# Substitutions in a minibinder against a ClpX-type ZB domain-containing protein

The target is a ClpX-type ZB domain-containing protein.

Target sequence: MKTNNEEGCGLCNATWGEYHRDIEGEDMFFCCNICADIFQNMVEEVKKRTGWNTIDRVELHGNYSSGRECTAYSGSNQFKYYFRTYGDGRMMKFEER

Starting binder sequence: GEVITIEVKGKEIAEIVQLLLKEFKKRGINIEDLTDDQLHILHLLAEQNGGRVIKRLRDNWVIEIELKKDDRVIVRLWKAN

Predicted starting complex, target first:
Amino acid sequence: MKTNNEEGCGLCNATWGEYHRDIEGEDMFFCCNICADIFQNMVEEVKKRTGWNTIDRVELHGNYSSGRECTAYSGSNQFKYYFRTYGDGRMMKFEER
Amino acid sequence: GEVITIEVKGKEIAEIVQLLLKEFKKRGINIEDLTDDQLHILHLLAEQNGGRVIKRLRDNWVIEIELKKDDRVIVRLWKAN
Repeated sequence: MKTNNEEGCGLCNATWGEYHRDIEGEDMFFCCNICADIFQNMVEEVKKRTGWNTIDRVELHGNYSSGRECTAYSGSNQFKYYFRTYGDGRMMKFEER
Repeated sequence: GEVITIEVKGKEIAEIVQLLLKEFKKRGINIEDLTDDQLHILHLLAEQNGGRVIKRLRDNWVIEIELKKDDRVIVRLWKAN
């Protein structure tokens, strides 16, 4: 899966770390397992709400403190949402926009 | 070669991150890899690793975060060549 975080971690764009995980059939880079878990949980929630089989790209705007405004894409379809996690990475809030 | 040392105190990770960002701004520290997200993750990693984490950032910057007693956090920054 592709994101607008093109230079680093798929969730936070940090350039350090060496963690990789298969997300939606593609090997993705993350700075650590915490970011990978958050990203994977977010993807699973989007799929649950949309019924999509695949997600091609996610655009993420925001941060841990304020939460993230996002757009997921599957083909020509879009799904806009917001999510925020607790300090330990667990999902606190997920809202469709 | 100077080591920049910052100490902040806070009970919550979000509070610590905001204090650090404020201190970076005050001192004119502008390092691309030291955003809200990266500081949150570094703090979480320090918690998992016995209270300390060291990471190499862009442009040969190095950050160390050390969690101390009494809700104190020490951040050290230096440029490795």

All structures and binding effects described here are computed predictions; none is measured.

## D33N, L45E and Q48H

The first baseline is the starting binder, whose D33 hydrogen-bonds to target T15, while L45 contacts target W16 and C32, and Q48 meets target I34. Relative to this baseline, D33N with L45E and Q48H is predicted to disfavor complex formation. All three new side chains only graze the target. Placing a charge against the nonpolar W16 patch may contribute to the loss.

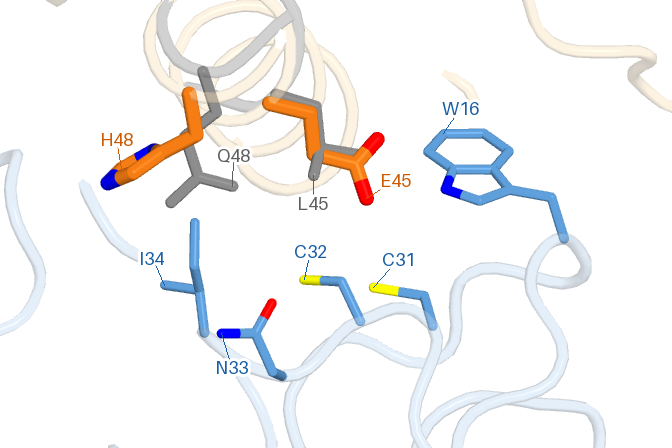
L45E and Q48H near target W16, C32 and I34, with old side chains gray, new ones orange and target residues blue. Only one of the repeated predictions is pictured each time, with dashes for its possible hydrogen bonds; the text counts only contacts that most of the models share.

## I13L, D37E and L42F

Binder I13 has no stable contact, and L42 touches target W16. Binder D37 sits against target C12, N63 and Y64, bonding to the Y64 backbone and forming a salt bridge with R68. The candidate performs worse than the baseline in the prediction. E37 and F42 preserve these contacts and L13 adds none, but binder D33 and D36 each lose a hydrogen bond. The larger side chains may displace their neighbors.

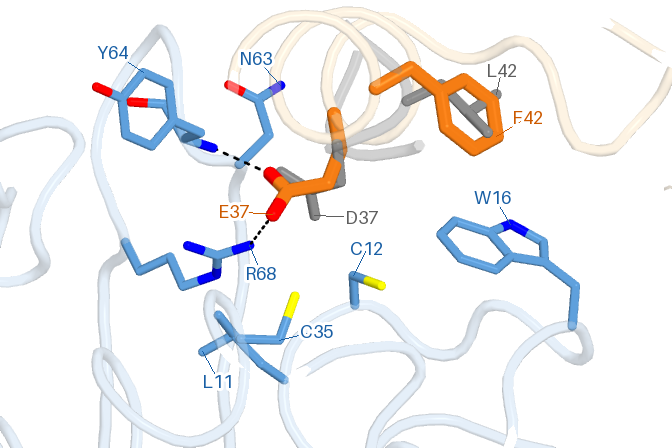
D37E and L42F with target C12, W16, Y64 and R68.

## D37Y and H40W

Large aromatics replace two residues of the binder's second helix: D37, paired with target R68, and H40, resting on target Y64. Predicted binding gives a large advantage to the baseline. The candidate cannot be placed reliably on the target. Tyrosine cannot supply the salt bridge, and either ring could crowd the site.

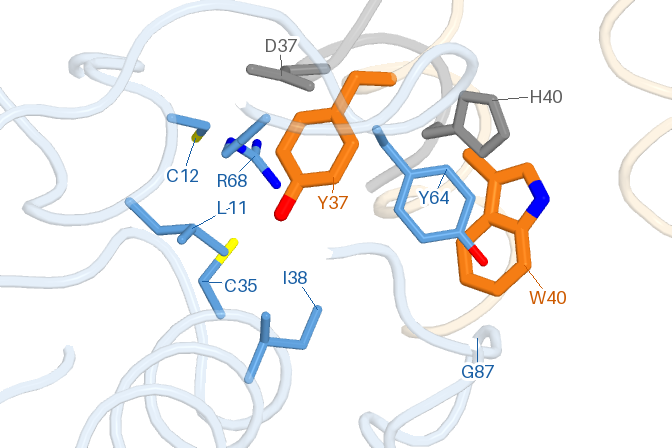
D37Y and H40W with target C12, Y64 and R68.

## I13A and D37A

Alanine replaces binder I13, which has no steady partner, and D37, which bonds to target Y64 and R68. The pair is predicted to strongly disfavor complex formation relative to the baseline. No dependable complex emerges. Alanine adds no bulk, so loss of the carboxylate is a likely cause, although I13A could also loosen the binder's fold.

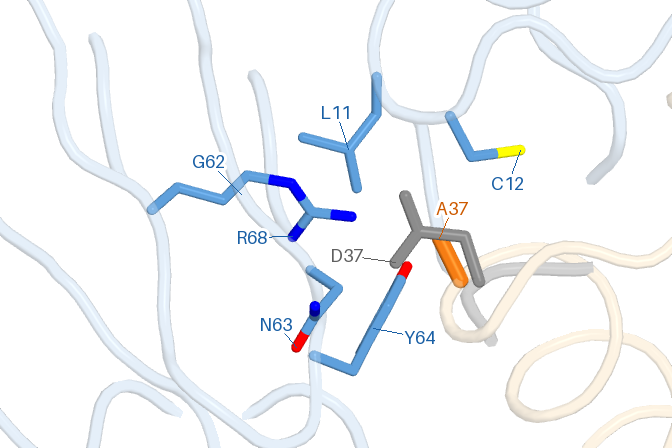
D37A with target N63, Y64 and R68.

## D37M, L44F and R58H

Besides D37, the partner of target R68, this candidate changes binder L44, against target I34 and G87, and R58, against target E7 and T15. Its computed performance is far worse than the baseline's, and its position on the target is uncertain. Every candidate so far with an uncharged residue 37 shares this result, suggesting that the charge matters.

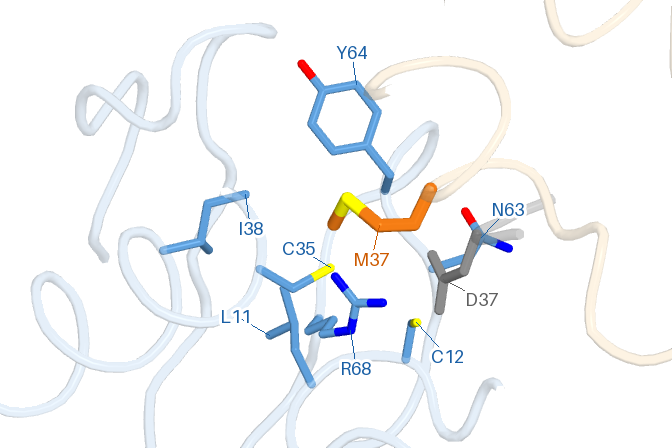
D37M with target C12, Y64 and R68.

## Q38N and L44R

Binder Q38 hydrogen-bonds to the target's C12 backbone and touches its A14 and W16; binder L44 meets target I34 and G87. In predicted binding, the advantage goes to the baseline. N38 retains only target W16, R44 keeps leucine's partners, and binder D33 loses its hydrogen bond. Asparagine is probably too short, and arginine may suit the nonpolar patch poorly.

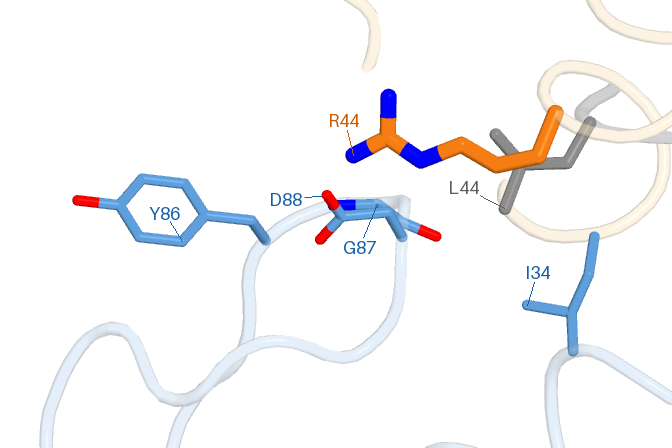
L44R with target I34 and G87.

## Q48A and R58N

Binder Q48 touches target I34, while R58 forms a salt bridge with target E7 and contacts target T15. Relative to the baseline, Q48A with R58N seems to leave modelled complex formation about unchanged. Neither new residue holds a contact, which suggests that the lost interactions are peripheral here. The starting binder remains the baseline.

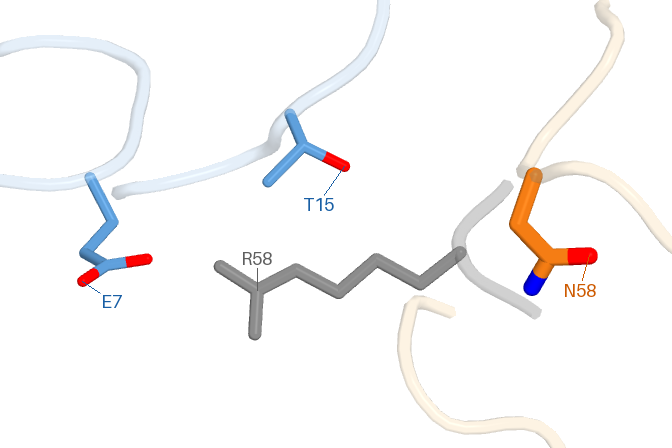
R58N with target E7 and T15.

## A14D, I41P and H43Y

Binder A14 and H43 have no stable partners, whereas I41 contacts target W16, C32, I34, C35 and Y64. The candidate is predicted to perform far better than the baseline, and all three substitutions are carried forward.

D14, on the binder's first helix, forms a salt bridge with target R84. P41 keeps target I34, C35 and Y64, and Y43 remains without a partner. Binder D33 also gains contact with target A14 and backbone-mediated hydrogen bonds with target T15 and W16. The new charge pair plausibly helps, and proline, which often bends a helix, may reseat the binder, but the contributions cannot be separated.

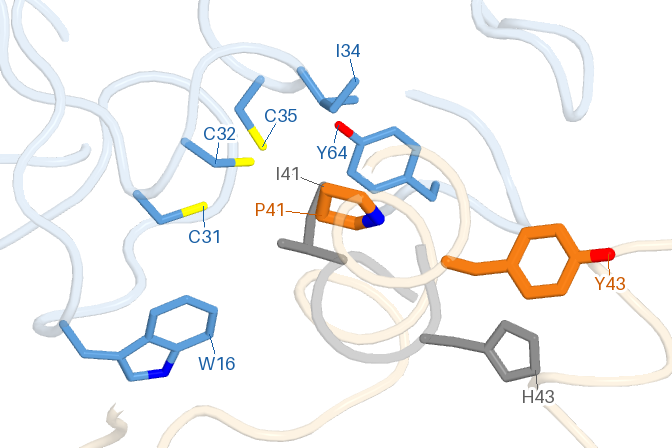
I41P and H43Y with target W16, I34, C35 and Y64.

## I13L, L44F and L57S

In the new baseline, binder I13 touches target G87, L44 touches target I34 and G87, and L57 touches target W16. Predicted binding favors the baseline by a wide margin. L13 loses its contact, S57 keeps its own, and F44 additionally reaches target Y64. Binder P41 parts from target I34, and Q38 no longer rests against target C12, so the ring may act as a wedge.

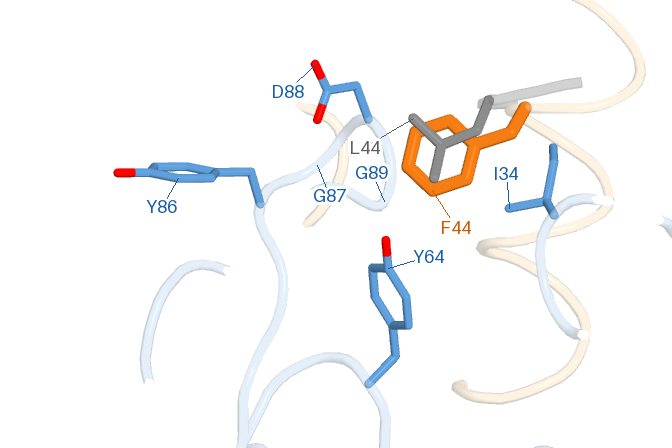
L44F with target I34, Y64 and G87.

## D33E, L42K and L44F

Binder D33 engages target A14, T15 and W16, L42 lies against that same tryptophan, and L44 meets target I34 and G87. Together the substitutions are expected to strongly disfavor complex formation relative to the baseline. E33 touches only target W16, K42 disengages, and binder Q38 loses target C12, although F44 again reaches target Y64. The lost hydrogen bonds probably matter, and phenylalanine at 44 remains suspect.

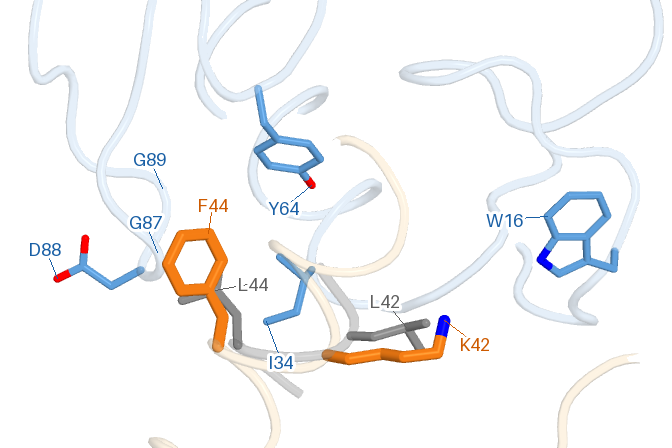
L44F and L42K with target W16, I34 and Y64.

## L45I and Q48R

Binder L45 now contacts target C32 and I34, and Q48 hydrogen-bonds to target N33. The candidate performs far worse than the baseline in the model. I45 retains only target C32, while R48 trades the hydrogen bond for contact with target I34. Isoleucine's branching near the backbone may fit poorly, and the missing bond may add to the cost.

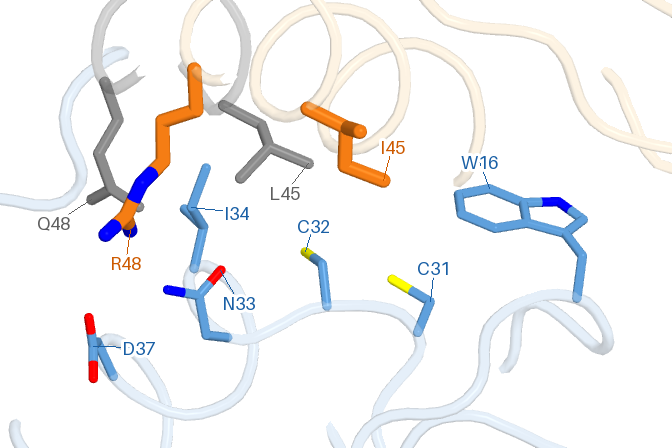
L45I and Q48R with target C32, N33 and I34.

## P41D and L44V

Binder P41 rests against target I34, C35 and Y64, and L44 against target I34 and G87. In predicted binding, the advantage goes to the candidate, which becomes the baseline.

D41 contacts target C32 and I34, and V44 keeps both partners with less bulk. Binder D14 and Q18 gain hydrogen bonds to target Y64 and S65, respectively, while binder Q38 and Q48 lose theirs. A small shift may bring the first helix closer, though the contacts do not explain why aspartate would suit position 41.

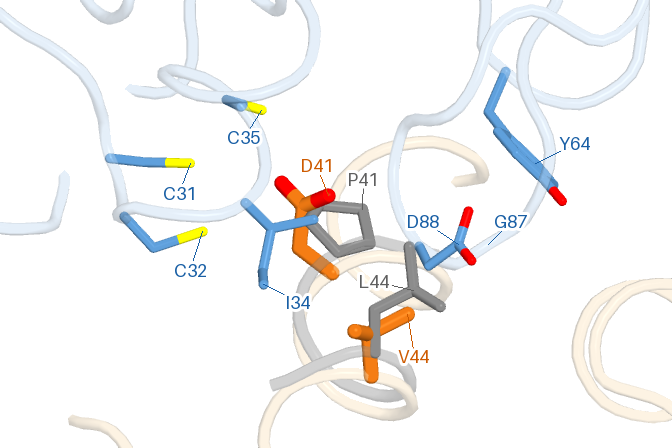
P41D and L44V with target C32, I34, Y64 and G87.

## D36E and H40Y

Binder D36 lies along the target's N63–S65 loop, hydrogen-bonding to its backbone and to the serine, and binder H40 touches target Y64. Relative to the baseline, the pair is predicted to strongly disfavor complex formation. The model finds no reliable arrangement. Enlarging both residues may overcrowd this loop.

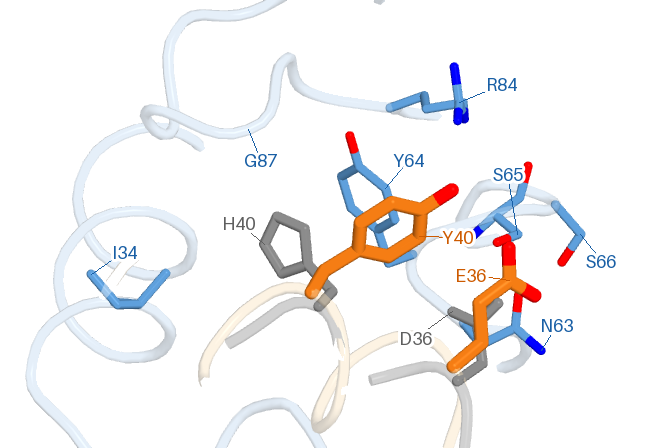
H40Y and D36E, overlaid on the baseline's pose, with target N63, Y64 and S65.

## Q18M, D33N and R58L

Binder Q18 hydrogen-bonds to target S65, D33 to target T15 and W16, and R58 to target T15. The candidate's predicted performance falls far below the baseline's, and its contacts cannot be assigned with confidence. Methionine and leucine cannot replace the polar side-chain bonds, and asparagine removes a charge, so the losses may accumulate.

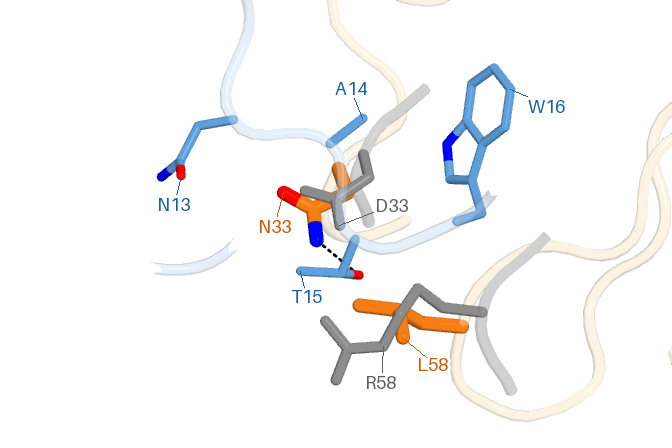
D33N and R58L with target A14, T15 and W16.

## D36E and R58K

Both substitutions preserve charge, at binder D36 on the target's N63–S65 loop and binder R58 beside target T15. Computed binding gives the baseline a large advantage. K58 still bonds to target T15, but E36 holds only target S65, and binder D14 and Q18 lose their hydrogen bonds to that loop. The longer acid may push the loop away.

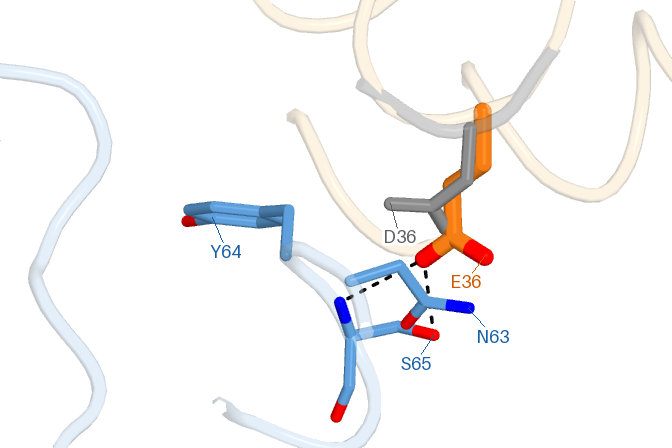
D36E with target N63, Y64 and S65.

## D33Y, D36Y and L57W

Aromatics replace binder D33 and D36, which bond to the target loops around T15 and S65, and binder L57, which touches target W16. Complex formation is predicted to be heavily disfavored relative to the baseline. No trustworthy placement results, plausibly because bulky rings disrupt both polar anchors at once.

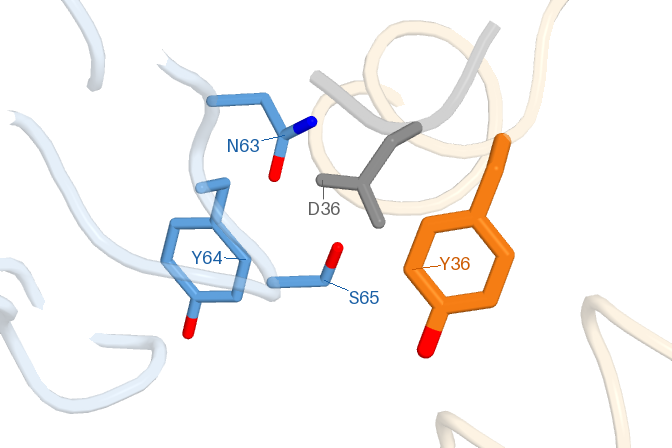
D36Y with target N63, Y64 and S65.

## D36E and D41P

Binder D36, on the target's N63–S65 loop, is lengthened, and D41, against target C32 and I34, returns to proline. The candidate is predicted to perform on par with the baseline, which is retained. E36 spans target N63, Y64 and S65 with the backbone bonds intact, and P41 regains its earlier partners. Binder Q38 recovers its bond to target C12, perhaps offsetting those lost by binder D14 and Q18. Tolerance of glutamate at 36 thus seems to depend on the accompanying substitutions.

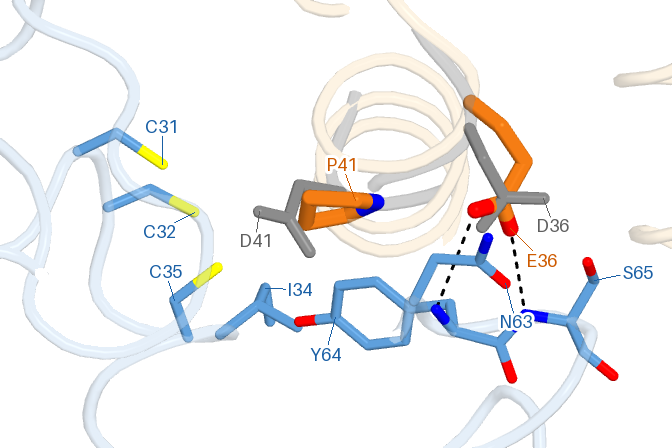
D36E and D41P with target I34, C35, Y64 and S65.

## H40Y and R58K

Binder H40 rests on target Y64, and R58 hydrogen-bonds to target T15. In predicted binding, the baseline holds a large advantage. Y40 extends to target I34, I38 and G87 and bonds to the glycine's backbone, but K58 only brushes target T15 and binder Q38 leaves target C12. Tyrosine may gain contacts at the expense of overall fit, although R58K, also present in an earlier large loss, could be responsible.

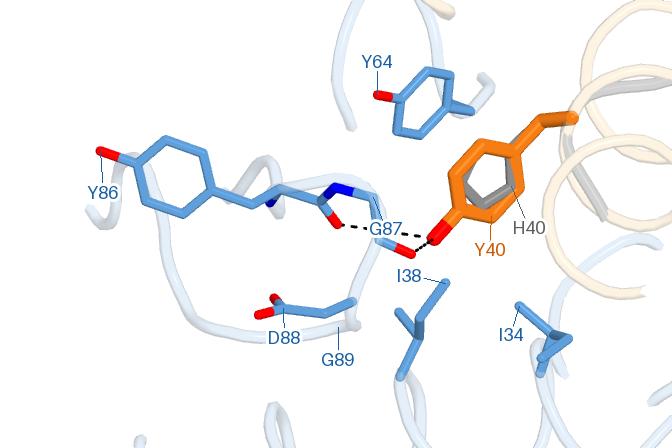
H40Y with target I34, I38, Y64 and G87.

## The design with A14D, I41D, H43Y and L44V

The best design overall comes from the P41D and L44V candidate and is predicted to bind far better than the starting binder.

Final sequence: GEVITIEVKGKEIDEIVQLLLKEFKKRGINIEDLTDDQLHDLYVLAEQNGGRVIKRLRDNWVIEIELKKDDRVIVRLWKAN

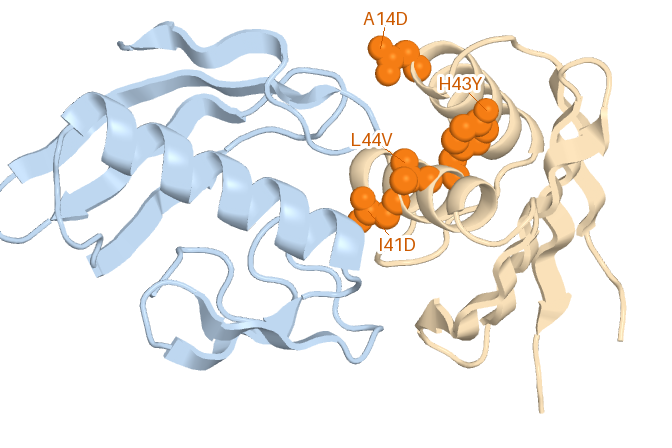
The final complex, with the target pale blue, the binder pale orange and side chains that differ from the start as orange spheres.

The predictions favor short acidic side chains along the target's loops. Binder D37 pairs with target R68 and the Y64 backbone, D33 holds target A14–W16, and D36 holds target N63–S65. Every candidate that alters D33 or D37 fares worse, and glutamate at 36 breaks even only alongside D41P. On the binder's first helix, D14 extends the interface to target R84 and Y64, and polar Q18 reaches target S65.

Between these anchors, the predictions favor modest size on the binder: glutamine at 38 beside target C12 and W16, histidine at 40 against target Y64, and aspartate or proline at 41 with valine or leucine at 44 near target I34. Binder leucines at 42 and 57 cover target W16, and another at 45 covers target C32 and I34.

The predictions argue against large aromatics at binder positions 33, 36, 37, 40 and 44, and against charges in place of the interface leucines, even where a new side chain keeps or gains contacts. Because every candidate combines substitutions, each of these positional preferences remains an inference.